Client: The target is the PH domain of human Src kinase-associated phosphoprotein 1.

Target sequence: NVIKQGYLEKKSKDHSFFGSEWQKRWCVVSRGLFYYYANEKSKQPKGTFLIKGYGVRMAPHLRRDSKKESCFELTSQDRRSYEFTATSPAEARDWVDQISFLLK

Starting nanobody sequence: QWQLVESGGGLVQAGGSLRLSCTASGFTIDGLLSAWYRQTAGNEREWVAFILNEDNLEYAKSVKGRFTISRDNAKNTVYLQMNSLKPEDTAVYYCATWRLGPSGGNTEHWGQGTPVTVSS

Structure prediction before any mutation:
């Protein structure tokens, strides 16, 4: 049922009152849902979205630092965008490939 | 025994309103992902709206601005307020919930559906 899971940094929709633009989240893709938690021990997700209707791609423009090659994004014409930094470029590519496969 | 029961469906004229209710018994909906789907004859179910919490909810493009999903945890009930109804909203409406596990294990429940007919 789970297609992929792991830690990603997720970009906040709004900057939190406490400043960090990128926040570590335990992310899961399963049954057409992408959902994320504060950590892998959390009982309840912080958020979720349906992946149907999104495009997914590598997104080096999201950062200017050494992690730019580890970034990817999901975008839609009529829904909010989601932006992520993976632990490595190879891991980002794997997230993109796995989600792209589910979207076909 | 765990159960979701939808109610509030019926016949309504175009431009009218209905409020659907989905009440859980045998489990608590607080903390779960709750959603409404609808199905027309000969077609697959289509997603309508979901609610995880006040800060995380979403609507299908076709219903955005007309439908409102909400949850009353004290009544263990999810609602779908449907305004400005159109004939194309005619469908059987289903409630569903998921307990989303961080290891990917999910518990899902579906209701039996409540029919909605919107006439011209």
């Amino acid at each position: 049922n789970v297609i992929k899971q792991g830690y990603l940094e997720k970009k906040s929709k709004d900057h939190s009152f406490f400043g960090s633009e990128w926040q570590k989240r335990w992310c899961v893709v399963s049954r057409g849902l992408f959902y994320y938690y504060a950590n892998e021990k959390s009982k309840q997700p912080k958020g979720t979205f349906l992946i149907k209707g999104y495009g997914v791609r590598m997104a080096p423009h999201l950062r200017r630092d050494s992690k730019k090659e580890s970034c990817f994004e999901l975008t839609s014409q009529d829904r909010r965008s989601y932006e992520f930094t993976a632990t490595s470029p190879a891991e980002a590519r794997d997230w993109v490939d796995q989600i792209s496969f589910l979207l076909k | 025994q765990w159960q979701l029961v939808e109610s509030g469906g019926g016949l309504v004229q175009a431009g009218g309103s209905l409020r659907l209710s989905c009440t859980a018994s045998g489990f608590t909906i607080d903390g779960l992902l709750s959603a409404w789907y609808r199905q027309t004859a000969g077609n697959e179910r289509e997603w309508v709206a979901f609610i995880l919490n006040e800060d995380n909810l979403e609507y299908a493009k076709s219903v955005k601005g007309r439908f409102t999903i909400s949850r009353d945890n004290a009544k263990n009930t999810v609602y779908l307020q449907m305004n400005s109804l159109k004939p194309e909203d005619t469908a059987v409406y289903y409630c569903a919930t998921w307990r989303l596990g961080p290891s990917g294990g999910n518990t899902e429940h579906w209701g039996q559906g409540t029919p909605v007919t919107v006439s011209s």

Consultant: All structures and binding effects discussed here are computed, not measured.

Client: Numbering each chain sequentially, what does N53R do in the binder's CDR2?

Consultant: Predicted affinity increases. Asn53 only grazes target Lys46, whereas Arg53 hydrogen bonds to the backbone of target Pro45 and Lys46, probably thanks to its longer reach. This design becomes the baseline, on which further mutations are made.

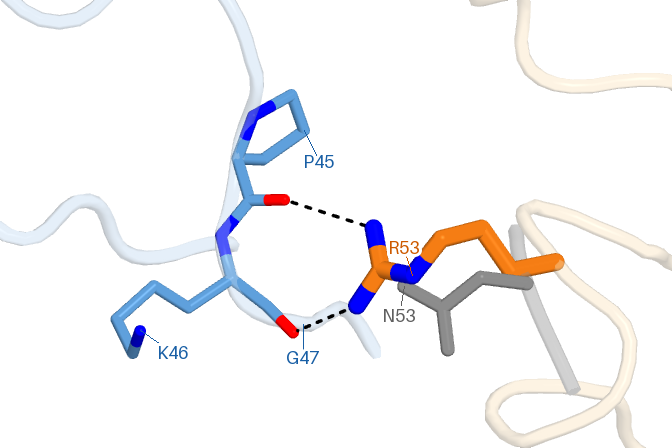
N53R beside target Pro45, Lys46 and Gly47, with the old side chain gray, the new one orange and target residues blue. Dashes in these pictures mark polar contacts in a single prediction; the description keeps to bonds found in a majority of the models.

Client: What about L52F in CDR2 with L100P in CDR3?

Consultant: That design is inferior by the score. Phe52 keeps leucine's partners, but Pro100 exchanges target Tyr35, Tyr37 and Pro45 for Arg31, and the binder shifts. Proline lacks an amide hydrogen, which may explain the lost backbone bond to Tyr37.

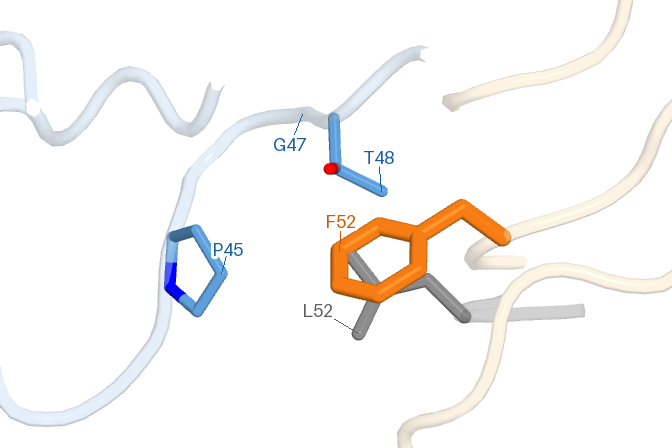
L52F beside target Pro45, Gly47 and Thr48.

Client: And L52F alone?

Consultant: Predicted affinity decreases. Either side chain lies against target Pro45, Gly47 and Thr48, but Thr48 now touches binder Leu100 in place of binder Phe50. The larger ring may disturb the neighboring packing, and Leu52 stays.

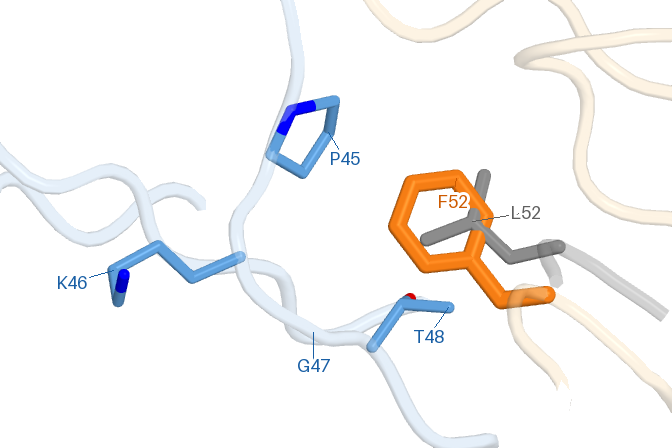
L52F with target Pro45 through Thr48.

Client: How does N56D in CDR2 fare?

Consultant: It is far inferior by the score. Asn56 rests on target Gly47 and hydrogen bonds to the Thr48 backbone, while the variant cannot be placed reliably. Aspartate's side chain cannot donate a hydrogen bond, and its charge may be unwelcome near backbone carbonyls.

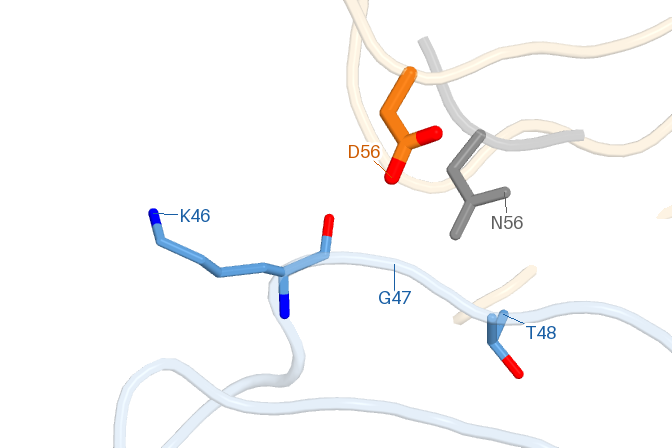
N56D beside target Lys46, Gly47 and Thr48.

Client: What if that loop carries R53T and N56V?

Consultant: Predicted affinity decreases sharply, and no dependable binding geometry emerges. Both original residues hydrogen bond to the target backbone. Threonine may be too short and valine has no polar group, though their effects cannot be separated here.

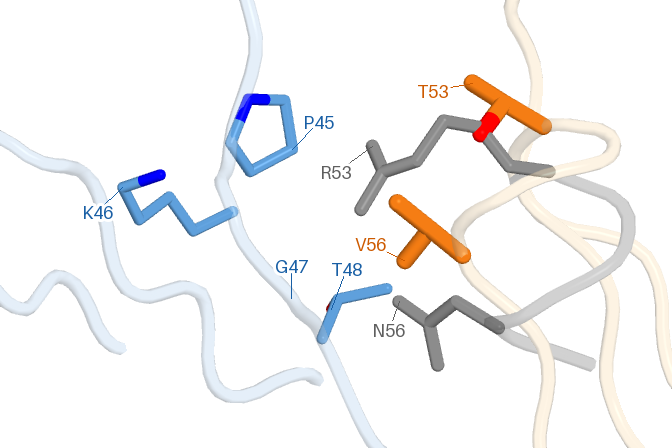
N56V and R53T with target Pro45 through Thr48.

Client: What does W98Y do in CDR3?

Consultant: The score is essentially unchanged. Neither aromatic residue makes a lasting contact with the target, which may be why the exchange matters little. The baseline keeps Trp98.

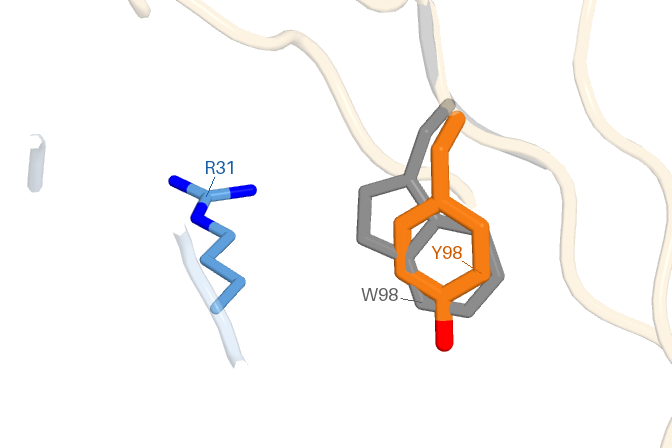
W98Y with target Arg31.

Client: How about E58Y in CDR2 with P102S in CDR3?

Consultant: This design is far inferior by the score, and its placement is uncertain. In the baseline, Glu58 forms a salt bridge with target Arg79, while Pro102 sits against target Tyr37 and Glu40 and makes a backbone hydrogen bond to Trp26. Losing the charge, the rigid ring or both could be responsible.

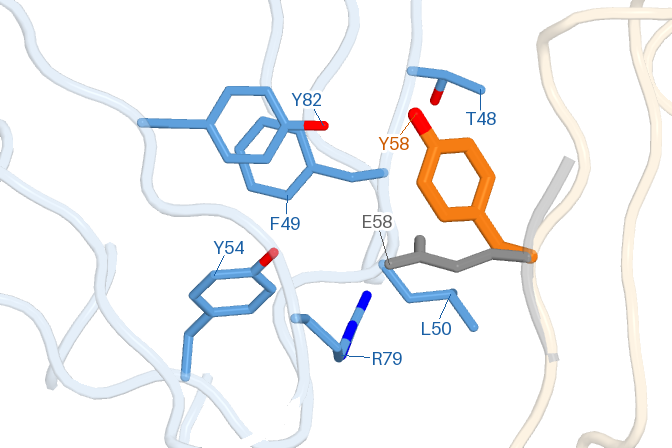
E58Y laid onto the earlier pose, with target residues including Phe49, Arg79 and Tyr82.

Client: And F50N in CDR2 with S103T in CDR3?

Consultant: There is a large decrease in predicted affinity, with no trustworthy pose. Phe50 covers target Thr48, Phe49 and Leu50, whereas Ser103 merely brushes target Gln5. Removing the ring from that largely hydrophobic strand is the likelier cause, but neither mutation is isolated.

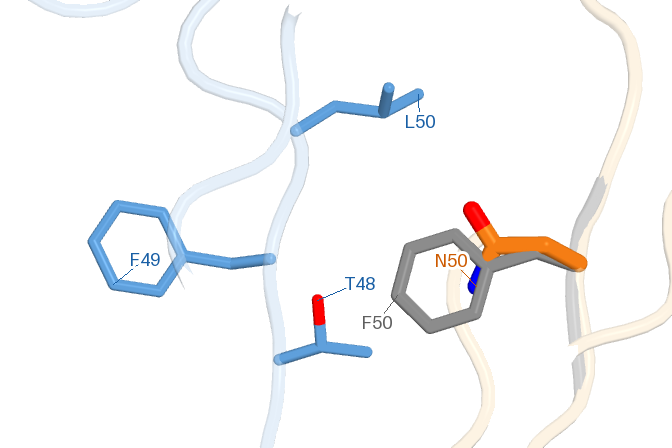
F50N laid onto the earlier pose, beside target Thr48, Phe49 and Leu50.

Client: What happens with N106S in CDR3?

Consultant: Predicted affinity stays about level. Asn106 hydrogen bonds to target Tyr35 and Ser106 to target Arg31, so one polar contact may compensate for the other. Asn106 remains in the baseline.

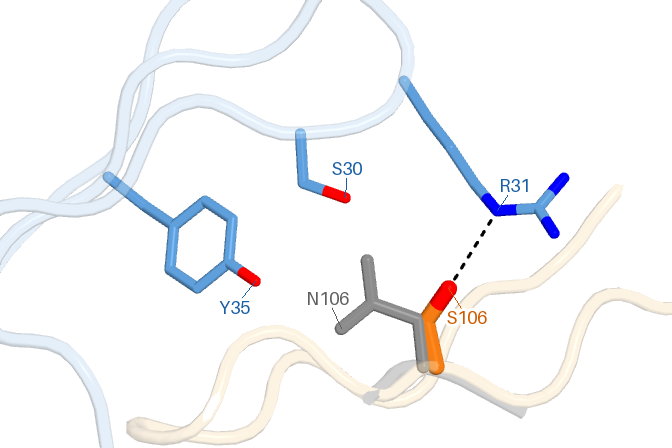
N106S with target Ser30, Arg31 and Tyr35.

Client: What about R53F together with N56D?

Consultant: By the score it is far inferior, and the binder has no convincing placement. Both side chains that bond to the target backbone between Pro45 and Thr48 lose their hydrogen bond donors. N56D is already very costly alone, so phenylalanine's share is unclear.

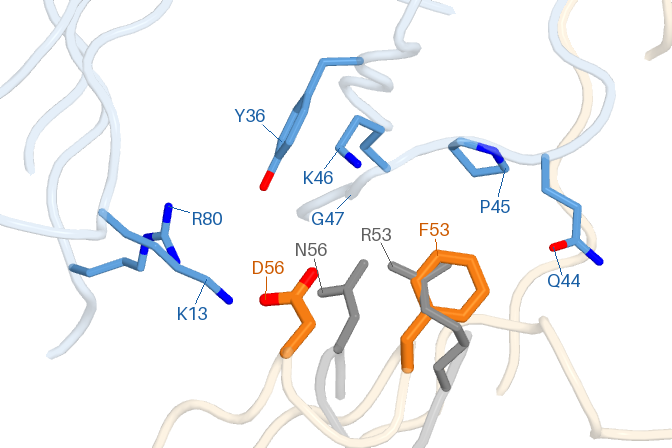
R53F and N56D with target residues including Gln44, Pro45, Lys46 and Gly47.

Client: How do G101S and G105Y in CDR3 fare?

Consultant: Predicted affinity increases greatly. The baseline's Gly101 makes a backbone hydrogen bond to target Tyr35, and Ser101 bonds this way to both Tyr35 and Tyr37. Tyr105 leans on target Val2, where glycine has no stable partner. Added packing and a less flexible loop may both help, and the two mutations enter the baseline together.

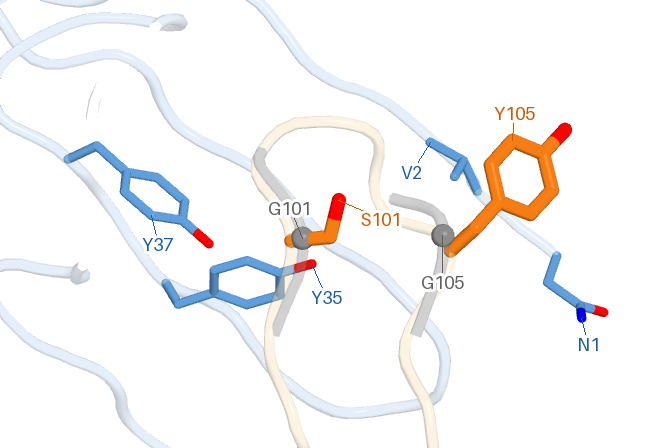
G101S and G105Y with target Asn1, Val2, Tyr35 and Tyr37.

Client: What follows from L52P with L100R?

Consultant: The design is far inferior by the score and lacks a reliable pose. Leu52 normally lies over target Pro45, Gly47 and Thr48, and Leu100 against target Tyr35. Proline could distort CDR2, while arginine brings charge to a nonpolar contact; either might account for the loss.

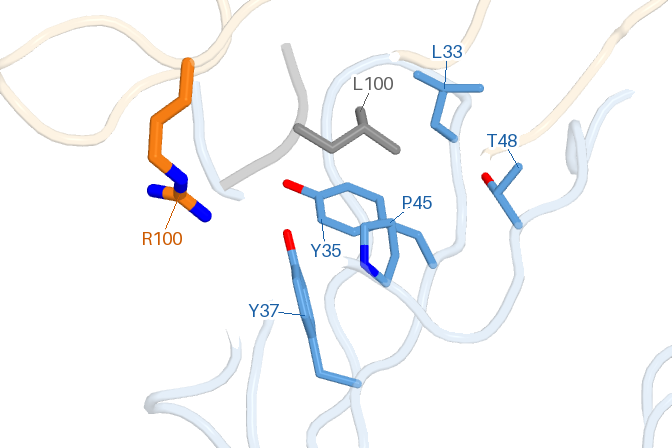
L100R laid onto the earlier pose, with target Leu33, Tyr35, Tyr37, Pro45 and Thr48.

Client: And R53Y with E58W?

Consultant: Predicted affinity decreases steeply. Tyr53 keeps the bond to the target's Pro45 backbone but trades Lys46 for Gln44. Trp58 gives up the salt bridge to target Arg79, bonds to the Thr48 backbone and touches Phe49, Arg80 and Tyr82. These new contacts apparently fail to replace what the charged residues provide.

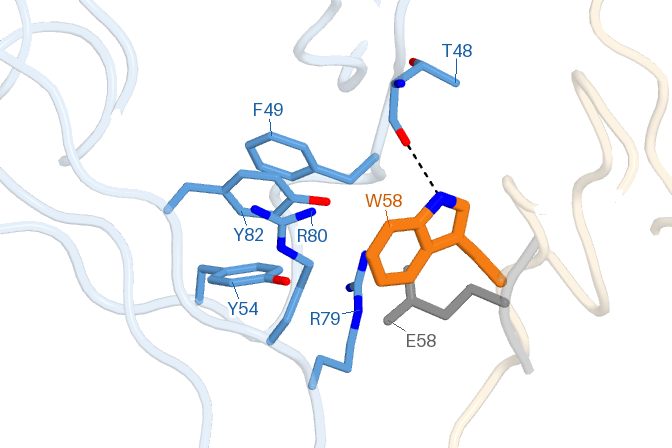
E58W with target residues including Thr48, Phe49, Arg79, Arg80 and Tyr82.

Client: What do P102E and G104P do in CDR3?

Consultant: They make the design far inferior by the score. Glu102 loses proline's contacts with target Trp26, Tyr37 and Glu40. Pro104 loses glycine's backbone bond to target Ser30 and only skims Gln5 and Trp26. The binder shifts, and its Leu100 and Ser101 lose contacts with target Tyr35, suggesting that the loop's shape no longer fits.

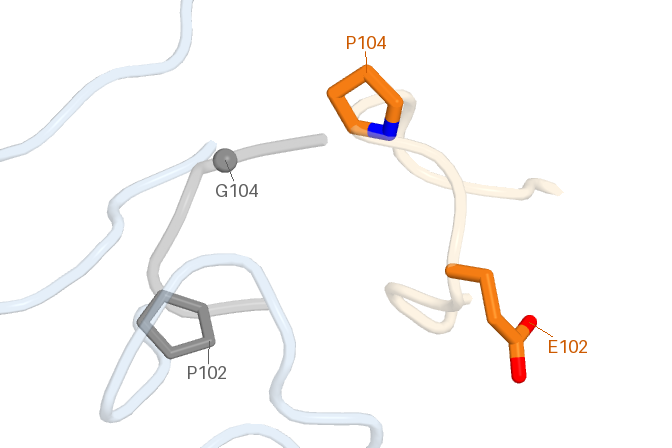
P102E and G104P, with the old binder laid onto the new pose.

Client: How about F50T with P102Y?

Consultant: A large decrease in predicted affinity follows, and the pose is uncertain. Threonine probably covers target Thr48 through Leu50 less well than phenylalanine, and tyrosine may not fit proline's place by target Tyr37 and Glu40. The pair leaves open which matters more.

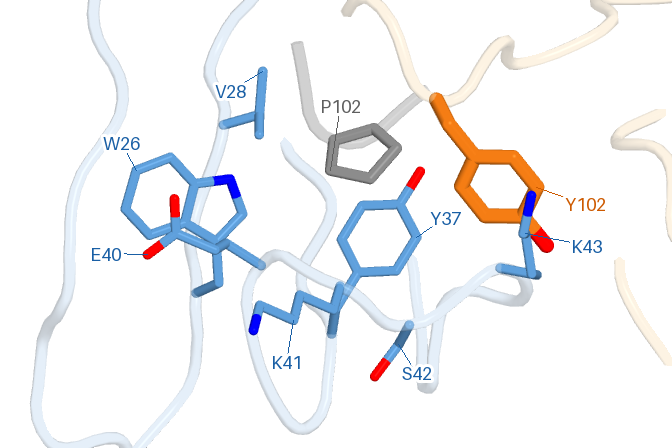
P102Y laid onto the earlier pose, with target residues including Trp26, Tyr37 and Glu40.

Client: What about W98I with S101Y?

Consultant: This design is superior by the score, and both mutations join the baseline. Trp98 rests against target Leu33 in the preceding baseline, while Ile98 hardly reaches it. Tyr101 keeps serine's backbone bonds to target Tyr35 and Tyr37. These contacts do not explain the gain.

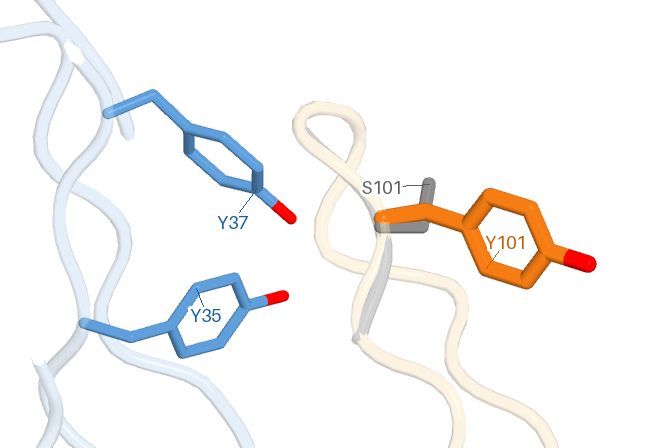
S101Y beside target Tyr35 and Tyr37.

Client: Which design ranks highest overall?

Consultant: That one, carrying N53R, W98I, G101Y and G105Y relative to the start. It is far superior to the start by the score, and its interface is modelled with confidence.

Final sequence: QWQLVESGGGLVQAGGSLRLSCTASGFTIDGLLSAWYRQTAGNEREWVAFILREDNLEYAKSVKGRFTISRDNAKNTVYLQMNSLKPEDTAVYYCATIRLYPSGYNTEHWGQGTPVTVSS

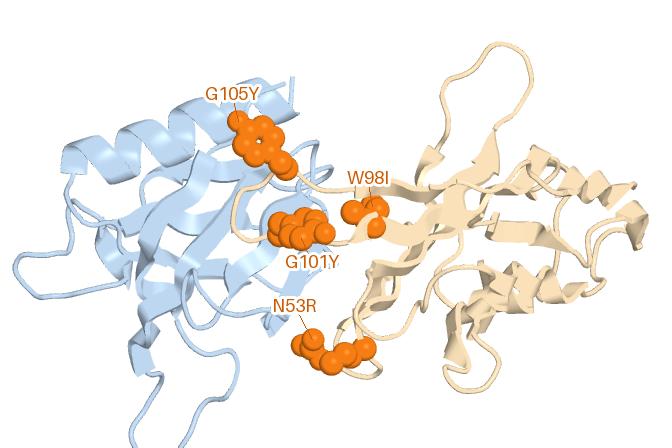
The final complex, with the target pale blue, the binder pale orange and side chains that differ from the start as orange spheres.

Client: So what does this target want from a binder?

Consultant: In CDR2, the predictions favor hydrophobic packing flanked by hydrogen bond donors. Binder Phe50 and Leu52 cover the target stretch from Pro45 to Leu50, helped by framework Trp47, while Arg53 and Asn56 bond to its backbone. Acidic side chains complement the target's arginines, with binder Glu58 meeting Arg79 and, in CDR3, Glu108 meeting Arg31, although Glu108 is never varied.

Elsewhere in CDR3, they favor a backbone that bonds to target Trp26, Ser30, Tyr35 and Tyr37, with nonpolar Leu100, rigid Pro102 and small Gly104 retained. Tyrosines at binder positions 101 and 105 suit the best design, though each arrives with another mutation, and positions 98 and 106 tolerate some change.

The predictions disfavor aspartate at binder position 56 and phenylalanine at 52. With less certainty, because the mutations come in pairs, they also argue against small polar residues at 50, aromatics at 58, replacing Pro102, and new prolines at 52, 100 or 104.